Client: The target is the bacterial divalent-cation tolerance protein CutA.

Target sequence: MTPVIVLVTASSLDEARAIAQGVLEAKLAACANIVPGLESHYWWQGKLETAAEFLLLIKSSREQFDALSILVKQLHSYECPEIVALAPEAVEASYLKWWRDEVTSGS

Starting nanobody, numbered sequentially along the chain: DVQLVESGGGLVNPGGSLRLSCAASGRTISDYAVGWFRQAPGKEREFVVAIKRAGTIKDAVSLEGRFTISRDNAKNTVYLQINSLRPEDTAVYYCASNDSYRHFRVDVAEHYDYWGQGTLVTVSS

Computed backbone of the complex, before any changes:
Amino acid sequence: MTPVIVLVTASSLDEARAIAQGVLEAKLAACANIVPGLESHYWWQGKLETAAEFLLLIKSSREQFDALSILVKQLHSYECPEIVALAPEAVEASYLKWWRDEVTSGS
Amino acid sequence: DVQLVESGGGLVNPGGSLRLSCAASGRTISDYAVGWFRQAPGKEREFVVAIKRAGTIKDAVSLEGRFTISRDNAKNTVYLQINSLRPEDTAVYYCASNDSYRHFRVDVAEHYDYWGQGTLVTVSS
């Protein structure tokens, strides 16, 4: 099991909560942090737009990324939600053990 | 020009089922998201269900899965299957489609660019 932190942005706190609950209930994540106060700047149809969003930090695995992405897309209202996996350089050993146990404990 | 035409509305008994159609012209409907919304008299327009371009479906949790969307690419048509009809489902039902995909929220009516004229569903009491 290779740990990854998956970044997902959401349009509201309620949506972020629904995504967090869904991925945890499916055993696709050990933890989901919700960070408010995100301000997103992006180009859309040649126009620079801004949006207030919420950032999810989802502790998951490389092996489960595809399943996680499918579930996040089902729960998300965005047509094309941001779902990006980052590999941690290091994880403290006792936390990593807990992380691995939670992500793989579906049986 | 892009046009969406809803059909299939009518008077139905409680507990019954109804299938609404949204026929599209001026675009290949499978290349875009399509959403169904409804508006009861005196109420705000409410999100029902949407199918994203890639086929992923988002539905309104409050409607308890009674509303199912499907797409028939050969007919360039999207369907809304309504099951276990209740009097509170009485509303004008609209289909809508968009030109955009980044940060487009399929459950926000203001994000849709094209709208049909609606079809009335009445559930008898």
């Amino acid at each position: 099991m290779t740990p990854v932190i998956v970044l997902v942005t959401a349009s509201s706190l309620d949506e972020a909560r629904a995504i967090a609950q869904g991925v945890l209930e499916a055993k696709l994540a050990a933890c989901a942090n919700i960070v408010p106060g995100l301000e997103s700047h992006y180009w859309w149809q040649g126009k620079l737009e801004t949006a207030a969003e919420f950032l999810l930090l989802i502790k998951s695995s490389r092996e489960q990324f595809d399943a996680l992405s499918i579930l996040v897309k089902q729960l998300h209202s965005y047509e094309c939600p941001e779902i990006v996996a980052l590999a941690p350089e290091a994880v403290e050993a006792s936390y990593l053990k807990w992380w691995r146990d939670e992500v793989t404990s579906g049986s | 020009d892009v046009q969406l035409v809803e059909s299939g509305g009518g008077l139905v008994n409680p507990g019954g089922s109804l299938r609404l159609s949204c026929a599209a012209s001026g675009r290949t409907i499978s290349d875009y998201a399509v959403g169904w919304f409804r508006q009861a008299p005196g109420k705000e327009r409410e999100f029902v269900v949407a199918i994203k371009r890639a086929g992923t479906i988002k539905d309104a949790v409050s409607l308890e899965g009674r509303f199912t969307i499907s797409r028939d690419n050969a007919k360039n048509t999207v369907y809304l299957q309504i099951n276990s009809l209740r009097p509170e489902d009485t509303a004008v039902y609209y289909c809508a489609s968009n030109d955009s995909y980044r940060h487009f929220r399929v459950d926000v009516a203001e994000h849709y660019d094209y709208w049909g004229q609606g079809t009335l569903v009445t559930v008898s009491s």

Consultant: Every structure and binding outcome discussed here is a computed prediction, not a measurement.

Client: The first trial swaps Y to R at position 101 and R to S at position 102, in the binder's CDR3 loop. What happens?

Consultant: The pair is expected to enhance affinity. Both old side chains lie against the target's W44. R101 only grazes it, but S102 keeps that contact and adds hydrogen bonds to the target's Y42 and E49. Those bonds may explain the gain, though neither swap is tested alone. Both enter the working design.

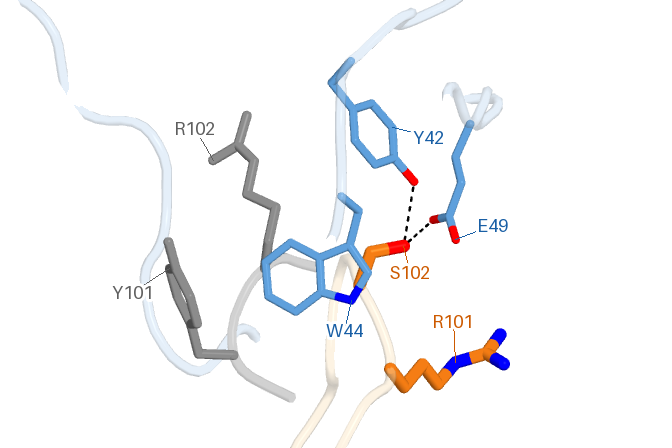
Y to R at position 101 and R to S at position 102, old side chains gray and overlaid on the new pose, new ones orange, and target Y42, W44 and E49 blue. Throughout, dashed lines are the polar contacts of just the one model drawn; the text goes by what most predictions agree on, which may be fewer bonds.

Client: What about S to L at position 102 with R to V at position 105?

Consultant: This is expected to reduce affinity sharply. The binder's S102 hydrogen-bonds to target Y42 and E49, and its R105 to target S11 and S77. Hydrocarbon side chains cannot make these bonds, a plausible reason why the variant has no reliable docking position. The working design stands.

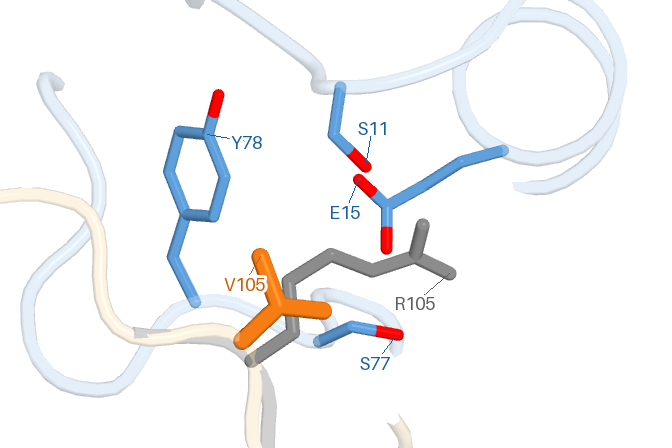
R to V at position 105, with target S11, E15, S77 and Y78.

Client: And S to L at position 100, also in CDR3?

Consultant: It is expected to reduce affinity and is not kept. The backbone of S100 hydrogen-bonds to the target's W44. With leucine in this version of the loop, the binder cannot be placed with confidence, so the contacts leave the cause open.

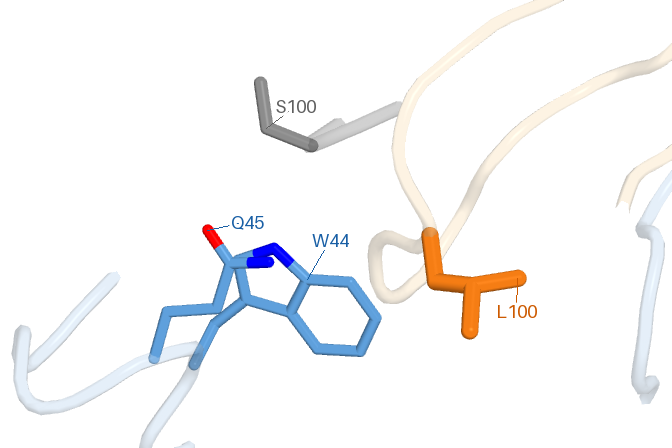
S to L at position 100, overlaid on the earlier pose, with target W44 and Q45.

Client: The next trial combines A to D at position 54, K to Y at position 58 and H to N at position 103.

Consultant: Together they are expected to enhance affinity, and all three are carried forward. In CDR2, A54 hardly reaches the target, whereas D54 forms a salt bridge with target K73. Y58 gives up lysine's hydrogen bond to the target's L75 backbone but lies along L75, H76 and S77.

In CDR3, N103 still touches target Y42 but loses histidine's hydrogen bonds to Y42 and E53. The binder's S102 also lets go of Y42, while its S100 gains a hydrogen bond to target E79. The CDR2 gains may outweigh the losses, but no single swap can take the credit.

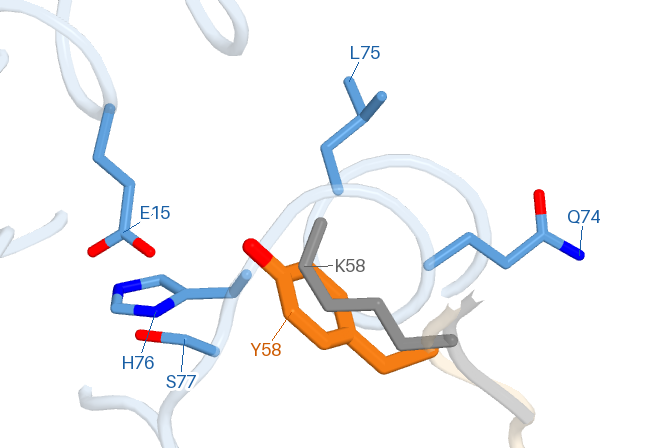
K to Y at position 58, with target E15 and Q74 through S77.

Client: What does Y to V at position 58 do?

Consultant: Valine is expected to reduce affinity. Tyrosine covers the target's L75, H76 and S77, while valine only brushes H76. This stretch seems to reward a broad side chain with enough reach, so Y58 stays.

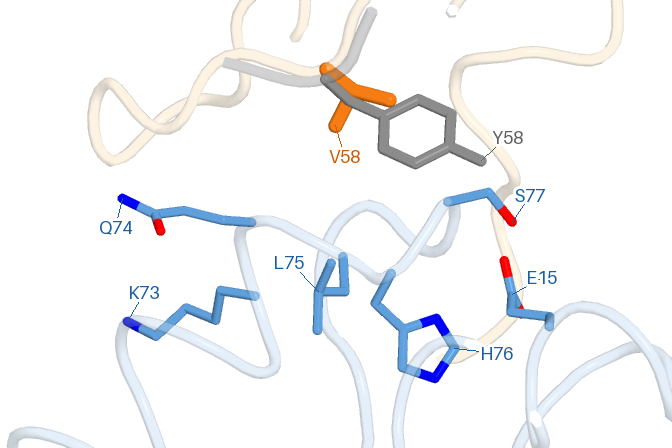
Y to V at position 58, with target E15 and K73 through S77.

Client: Staying in CDR2, how about T to E at position 56?

Consultant: That swap is expected to reduce affinity and is dropped. T56 rests against K73 and Q74 on a target helix. Glutamate might seem a natural partner for that lysine, yet it forms no salt bridge and only skims the helix. The binder's A33 and S100 also lose contact with target E79. Close fit appears to matter more here than charge.

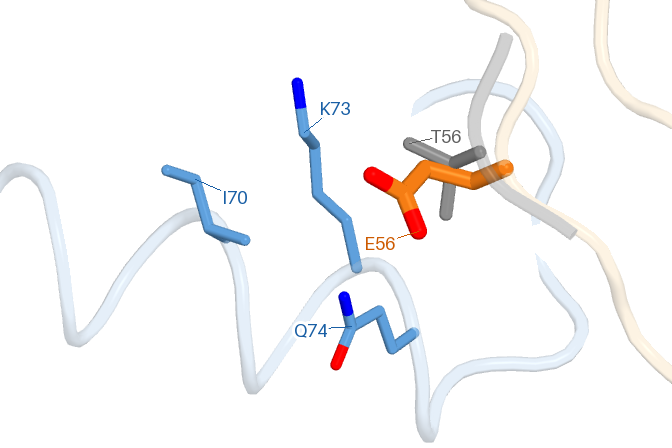
T to E at position 56, with target I70, K73 and Q74.

Client: And S to Y at position 100?

Consultant: Affinity is expected to stay about the same. Serine's hydrogen bond to target E79 gives way to tyrosine resting on target C80, perhaps an even trade. The working design keeps serine.

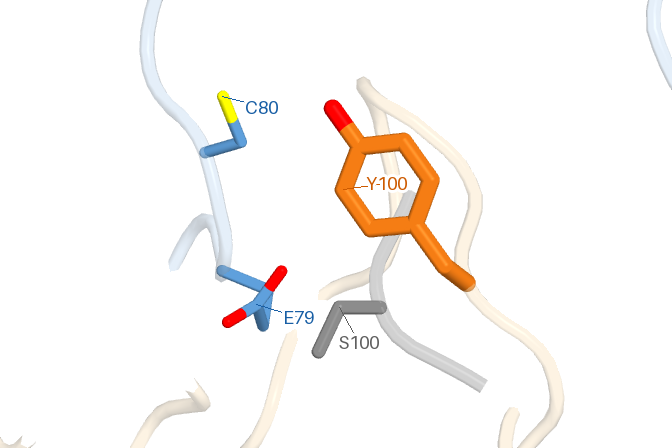
S to Y at position 100, with target E79 and C80.

Client: What comes of Y to R at position 58 with F to L at position 104?

Consultant: The combination is expected to reduce affinity greatly. Flexible R58 makes only glancing contact with the target stretch that tyrosine covers. In CDR3, L104 keeps the backbone hydrogen bond to target E79 but leans on target W44 instead of E79. Losing either aromatic ring could be costly, and neither swap is kept.

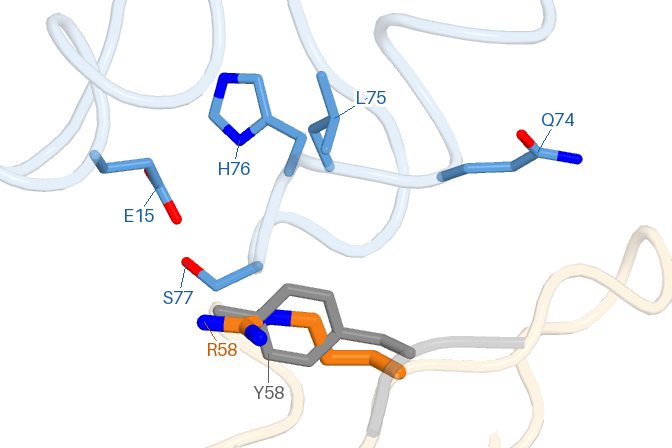
Y to R at position 58, with target E15 and Q74 through S77.

Client: Next is T to S at position 56 with D to N at position 107.

Consultant: These are expected to reduce affinity and are left behind. Serine lacks threonine's methyl group and retains only a faint touch on target K73, with none on Q74. The binder's S100 also loses its bond to target E79. Position 107 scarcely meets target S77 either way, so lost packing at 56 is a reasonable guess, though the charge change could contribute.

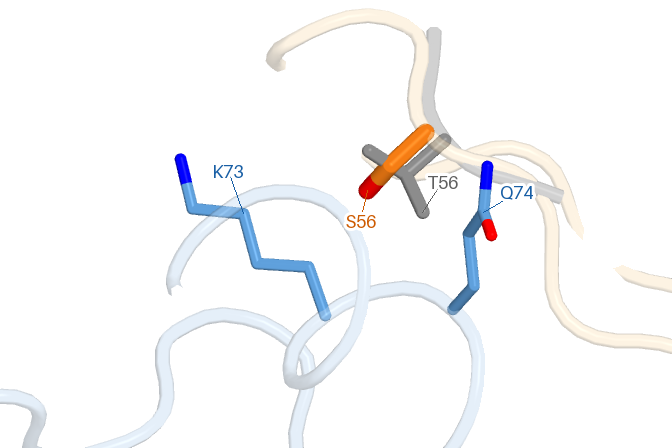
T to S at position 56, with target K73 and Q74.

Client: How do R to N at position 53 and R to V at position 101 fare?

Consultant: They are expected to reduce affinity, so both arginines stay. In CDR2, N53 keeps the backbone hydrogen bond to target E79 and adds another bond to it. V101, however, touches target E79 in place of W44, and the binder's A33 and S100 lose their E79 contacts. The added bond apparently does not pay for that rearrangement.

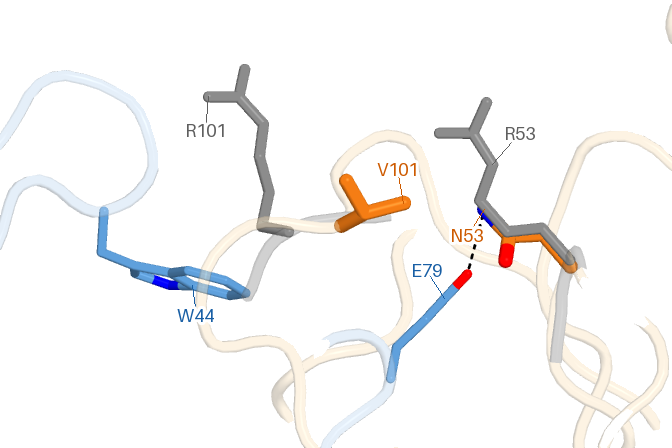
R to N at position 53 and R to V at position 101, with target W44 and E79.

Client: And T to K at position 56 with S to A at position 100?

Consultant: This trial is expected to reduce affinity severely, and it yields no dependable pose. Lysine would put a positive charge near target K73, where threonine fits, and alanine removes the hydroxyl that can bond to target E79. Either might be responsible, and neither is adopted.

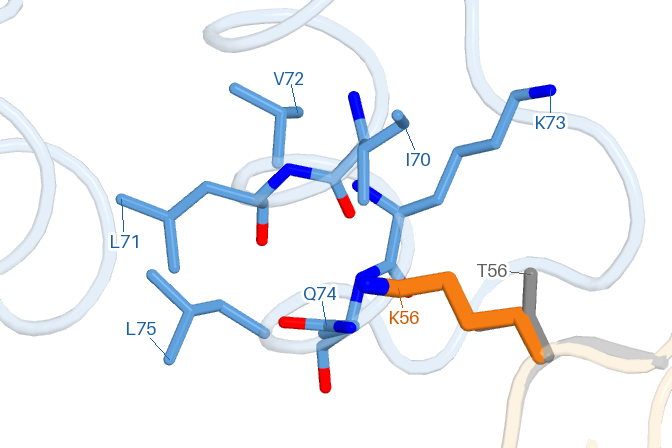
T to K at position 56, overlaid on the earlier pose, with target I70 through L75.

Client: What about S to R at position 102, A to E at position 109 and D to P at position 113?

Consultant: The trio is expected to reduce affinity by a wide margin and is set aside. None of these CDR3 positions holds a steady target contact in the working design, and the variant's placement is uncertain. The contacts cannot say which swap does the harm.

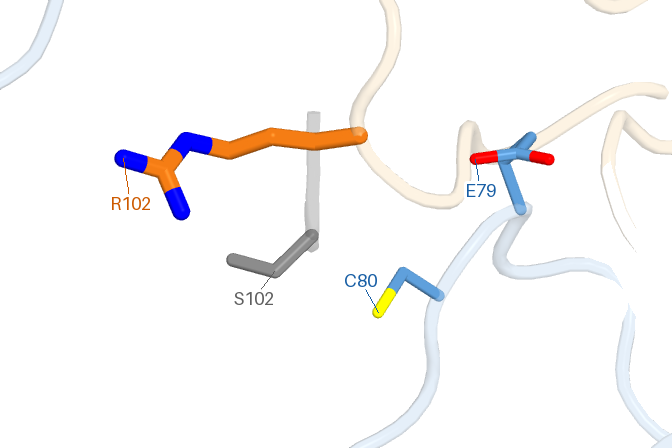
S to R at position 102, overlaid on the earlier pose, with target E79 and C80.

Client: What does V to I at position 106 bring?

Consultant: Isoleucine is expected to reduce affinity. Both residues touch target S77 and share a backbone hydrogen bond with it, but only valine also nestles against target E79. This part of CDR3 may fit too closely for an extra carbon, and V106 remains.

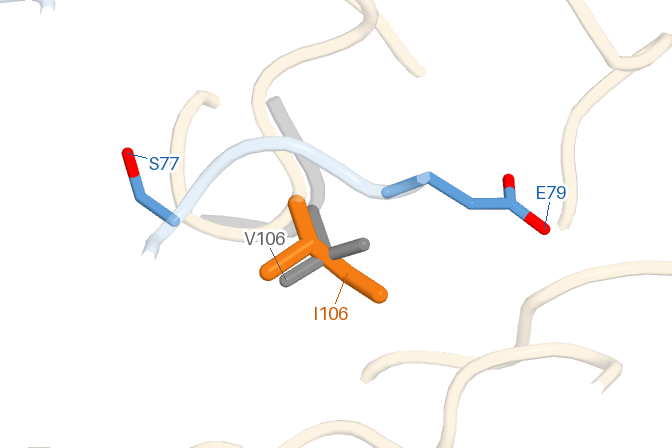
V to I at position 106, with target S77 and E79.

Client: And N to S at position 98?

Consultant: It is expected to enhance affinity and joins the working design. Neither residue consistently touches the target, so contacts do not explain the gain. A smaller side chain near the base of CDR3 might help the loop settle.

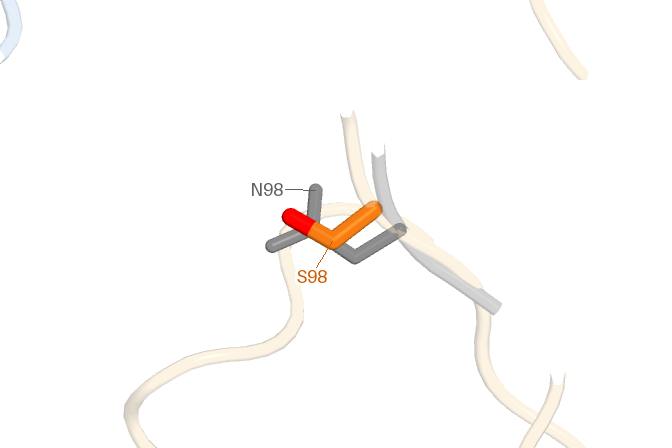
N to S at position 98, with no target residue near enough to show.

Client: Now S to R at position 102 with D to P at position 113?

Consultant: These two are expected to enhance affinity, and both are kept. S102 only grazes target Y42, whereas R102 lies against it and forms salt bridges with target E53 and E82. The binder's R101 gains a salt bridge to target E49, although its S100 loses the bond to E79 and its N103 leaves Y42. Position 113 goes from brushing target Q45 to no steady contact, so proline may act through loop shape.

Matching the target's acidic residues is a plausible source of the gain. The earlier trial with these swaps also has E109 and still has N98 in the binder, so either difference could account for the reversal.

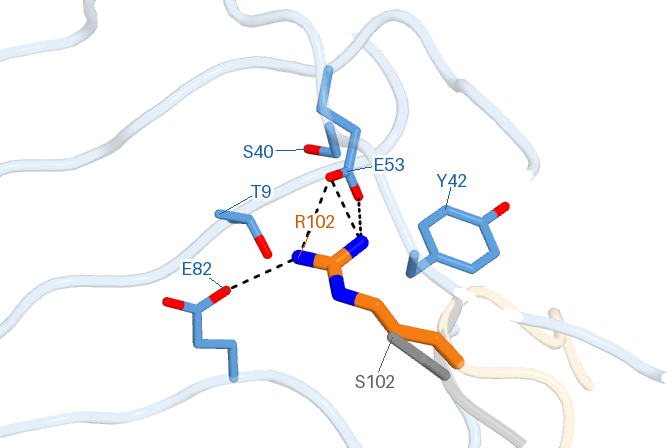
S to R at position 102, with target T9, S40, Y42, E53 and E82.

Client: What does S to L at position 100 do in this working design?

Consultant: Here it is expected to enhance affinity, and it is carried forward. Serine now sits against target W44, and leucine keeps that contact, presumably offering the ring more nonpolar surface. The same swap fares worse in the earlier design, so its value appears to depend on the surrounding residues.

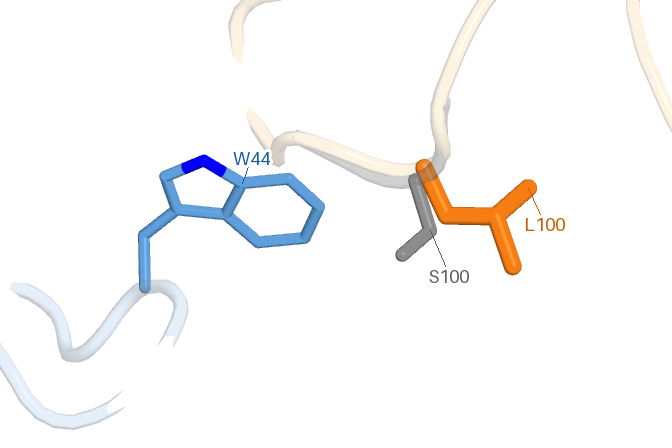
S to L at position 100, with target W44.

Client: How about N to R at position 103 with F to D at position 104?

Consultant: That pair is expected to reduce affinity steeply and is rejected. R103 keeps asparagine's contact with target Y78 and adds S11. D104, though, loses both phenylalanine's packing and its backbone hydrogen bond with target E79. Repulsion between the two acids is a likely contributor, although the swaps are not separated.

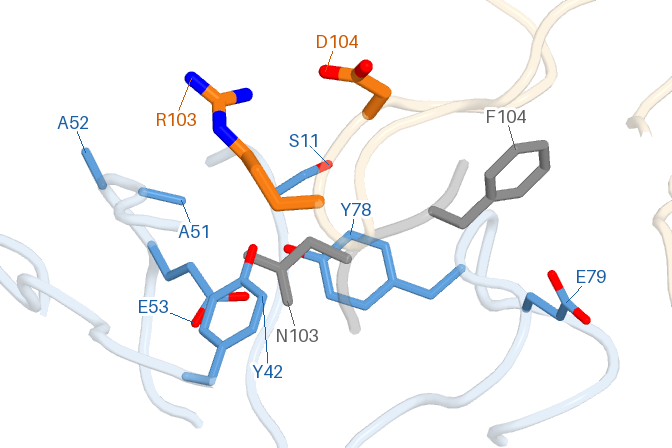
N to R at position 103 and F to D at position 104, with target residues including S11, Y42, Y78 and E79.

Client: And L to T at position 100?

Consultant: Threonine is expected to leave affinity essentially unchanged. Both side chains rest on target W44, suggesting that threonine's smaller nonpolar surface is enough. The working design retains leucine.

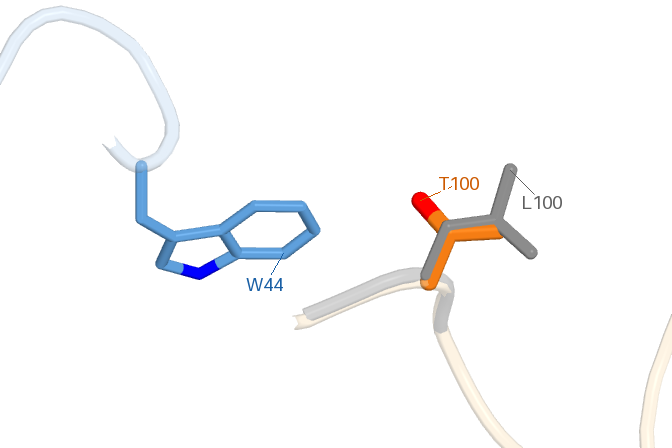
L to T at position 100, with target W44.

Client: What happens with R to P at position 53?

Consultant: Proline is expected to reduce affinity, so R53 stays. Arginine holds target E79 through packing, a salt bridge and a backbone hydrogen bond. Proline has neither a charge nor a backbone NH, and keeps only the packing. New hydrogen bonds to E79 from the binder's A33 and S98 seem not to compensate.

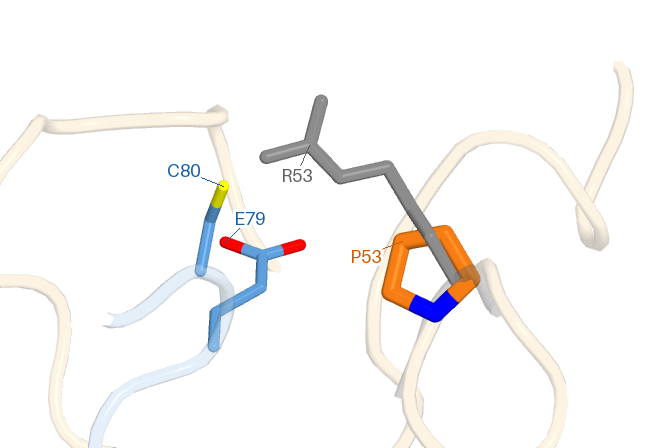
R to P at position 53, with target E79 and C80.

Client: Which design comes out best overall?

Consultant: It is the working design carrying D54, Y58, S98, L100, R101, N103 and P113, with position 102 back at its original arginine. Together these swaps are expected to enhance affinity greatly over the start, and the interface is predicted with confidence.

Final sequence: DVQLVESGGGLVNPGGSLRLSCAASGRTISDYAVGWFRQAPGKEREFVVAIKRDGTIYDAVSLEGRFTISRDNAKNTVYLQINSLRPEDTAVYYCASSDLRRNFRVDVAEHYPYWGQGTLVTVSS

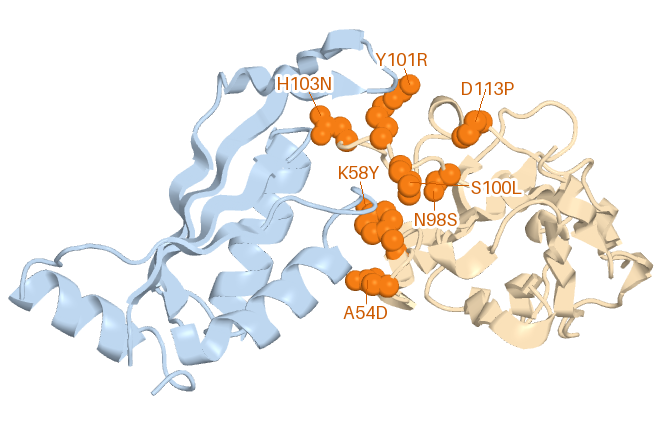
The whole final complex, with the target pale blue, the binder pale orange and side chains that differ from the start as orange spheres.

Client: So what does this target want from a binder?

Consultant: The predictions favor a firm hold on the target loop from H76 to E79. The binder's F104 and V106 pair with its backbone, K52 hydrogen-bonds to the backbone there and at target K73, R105 bonds to target S77, and R53 pairs with target E79.

Along the neighboring target helix, the favored binder has an acid at 54 facing target K73, a compact threonine at 56 and a broad aromatic ring at 58. In CDR3, it has arginines at 101 and 102 for target E49, E53 and E82, and leucine or threonine at 100 against target W44. Serine at binder position 98 is favored without any steady contact.

The predictions argue against charged residues at binder position 56, valine at 58, proline at 53 and extra bulk at 106. Replacing F104 or R105 also looks risky, though that evidence comes from paired swaps. At 100 and 102, the favored side chain depends on the rest of the design.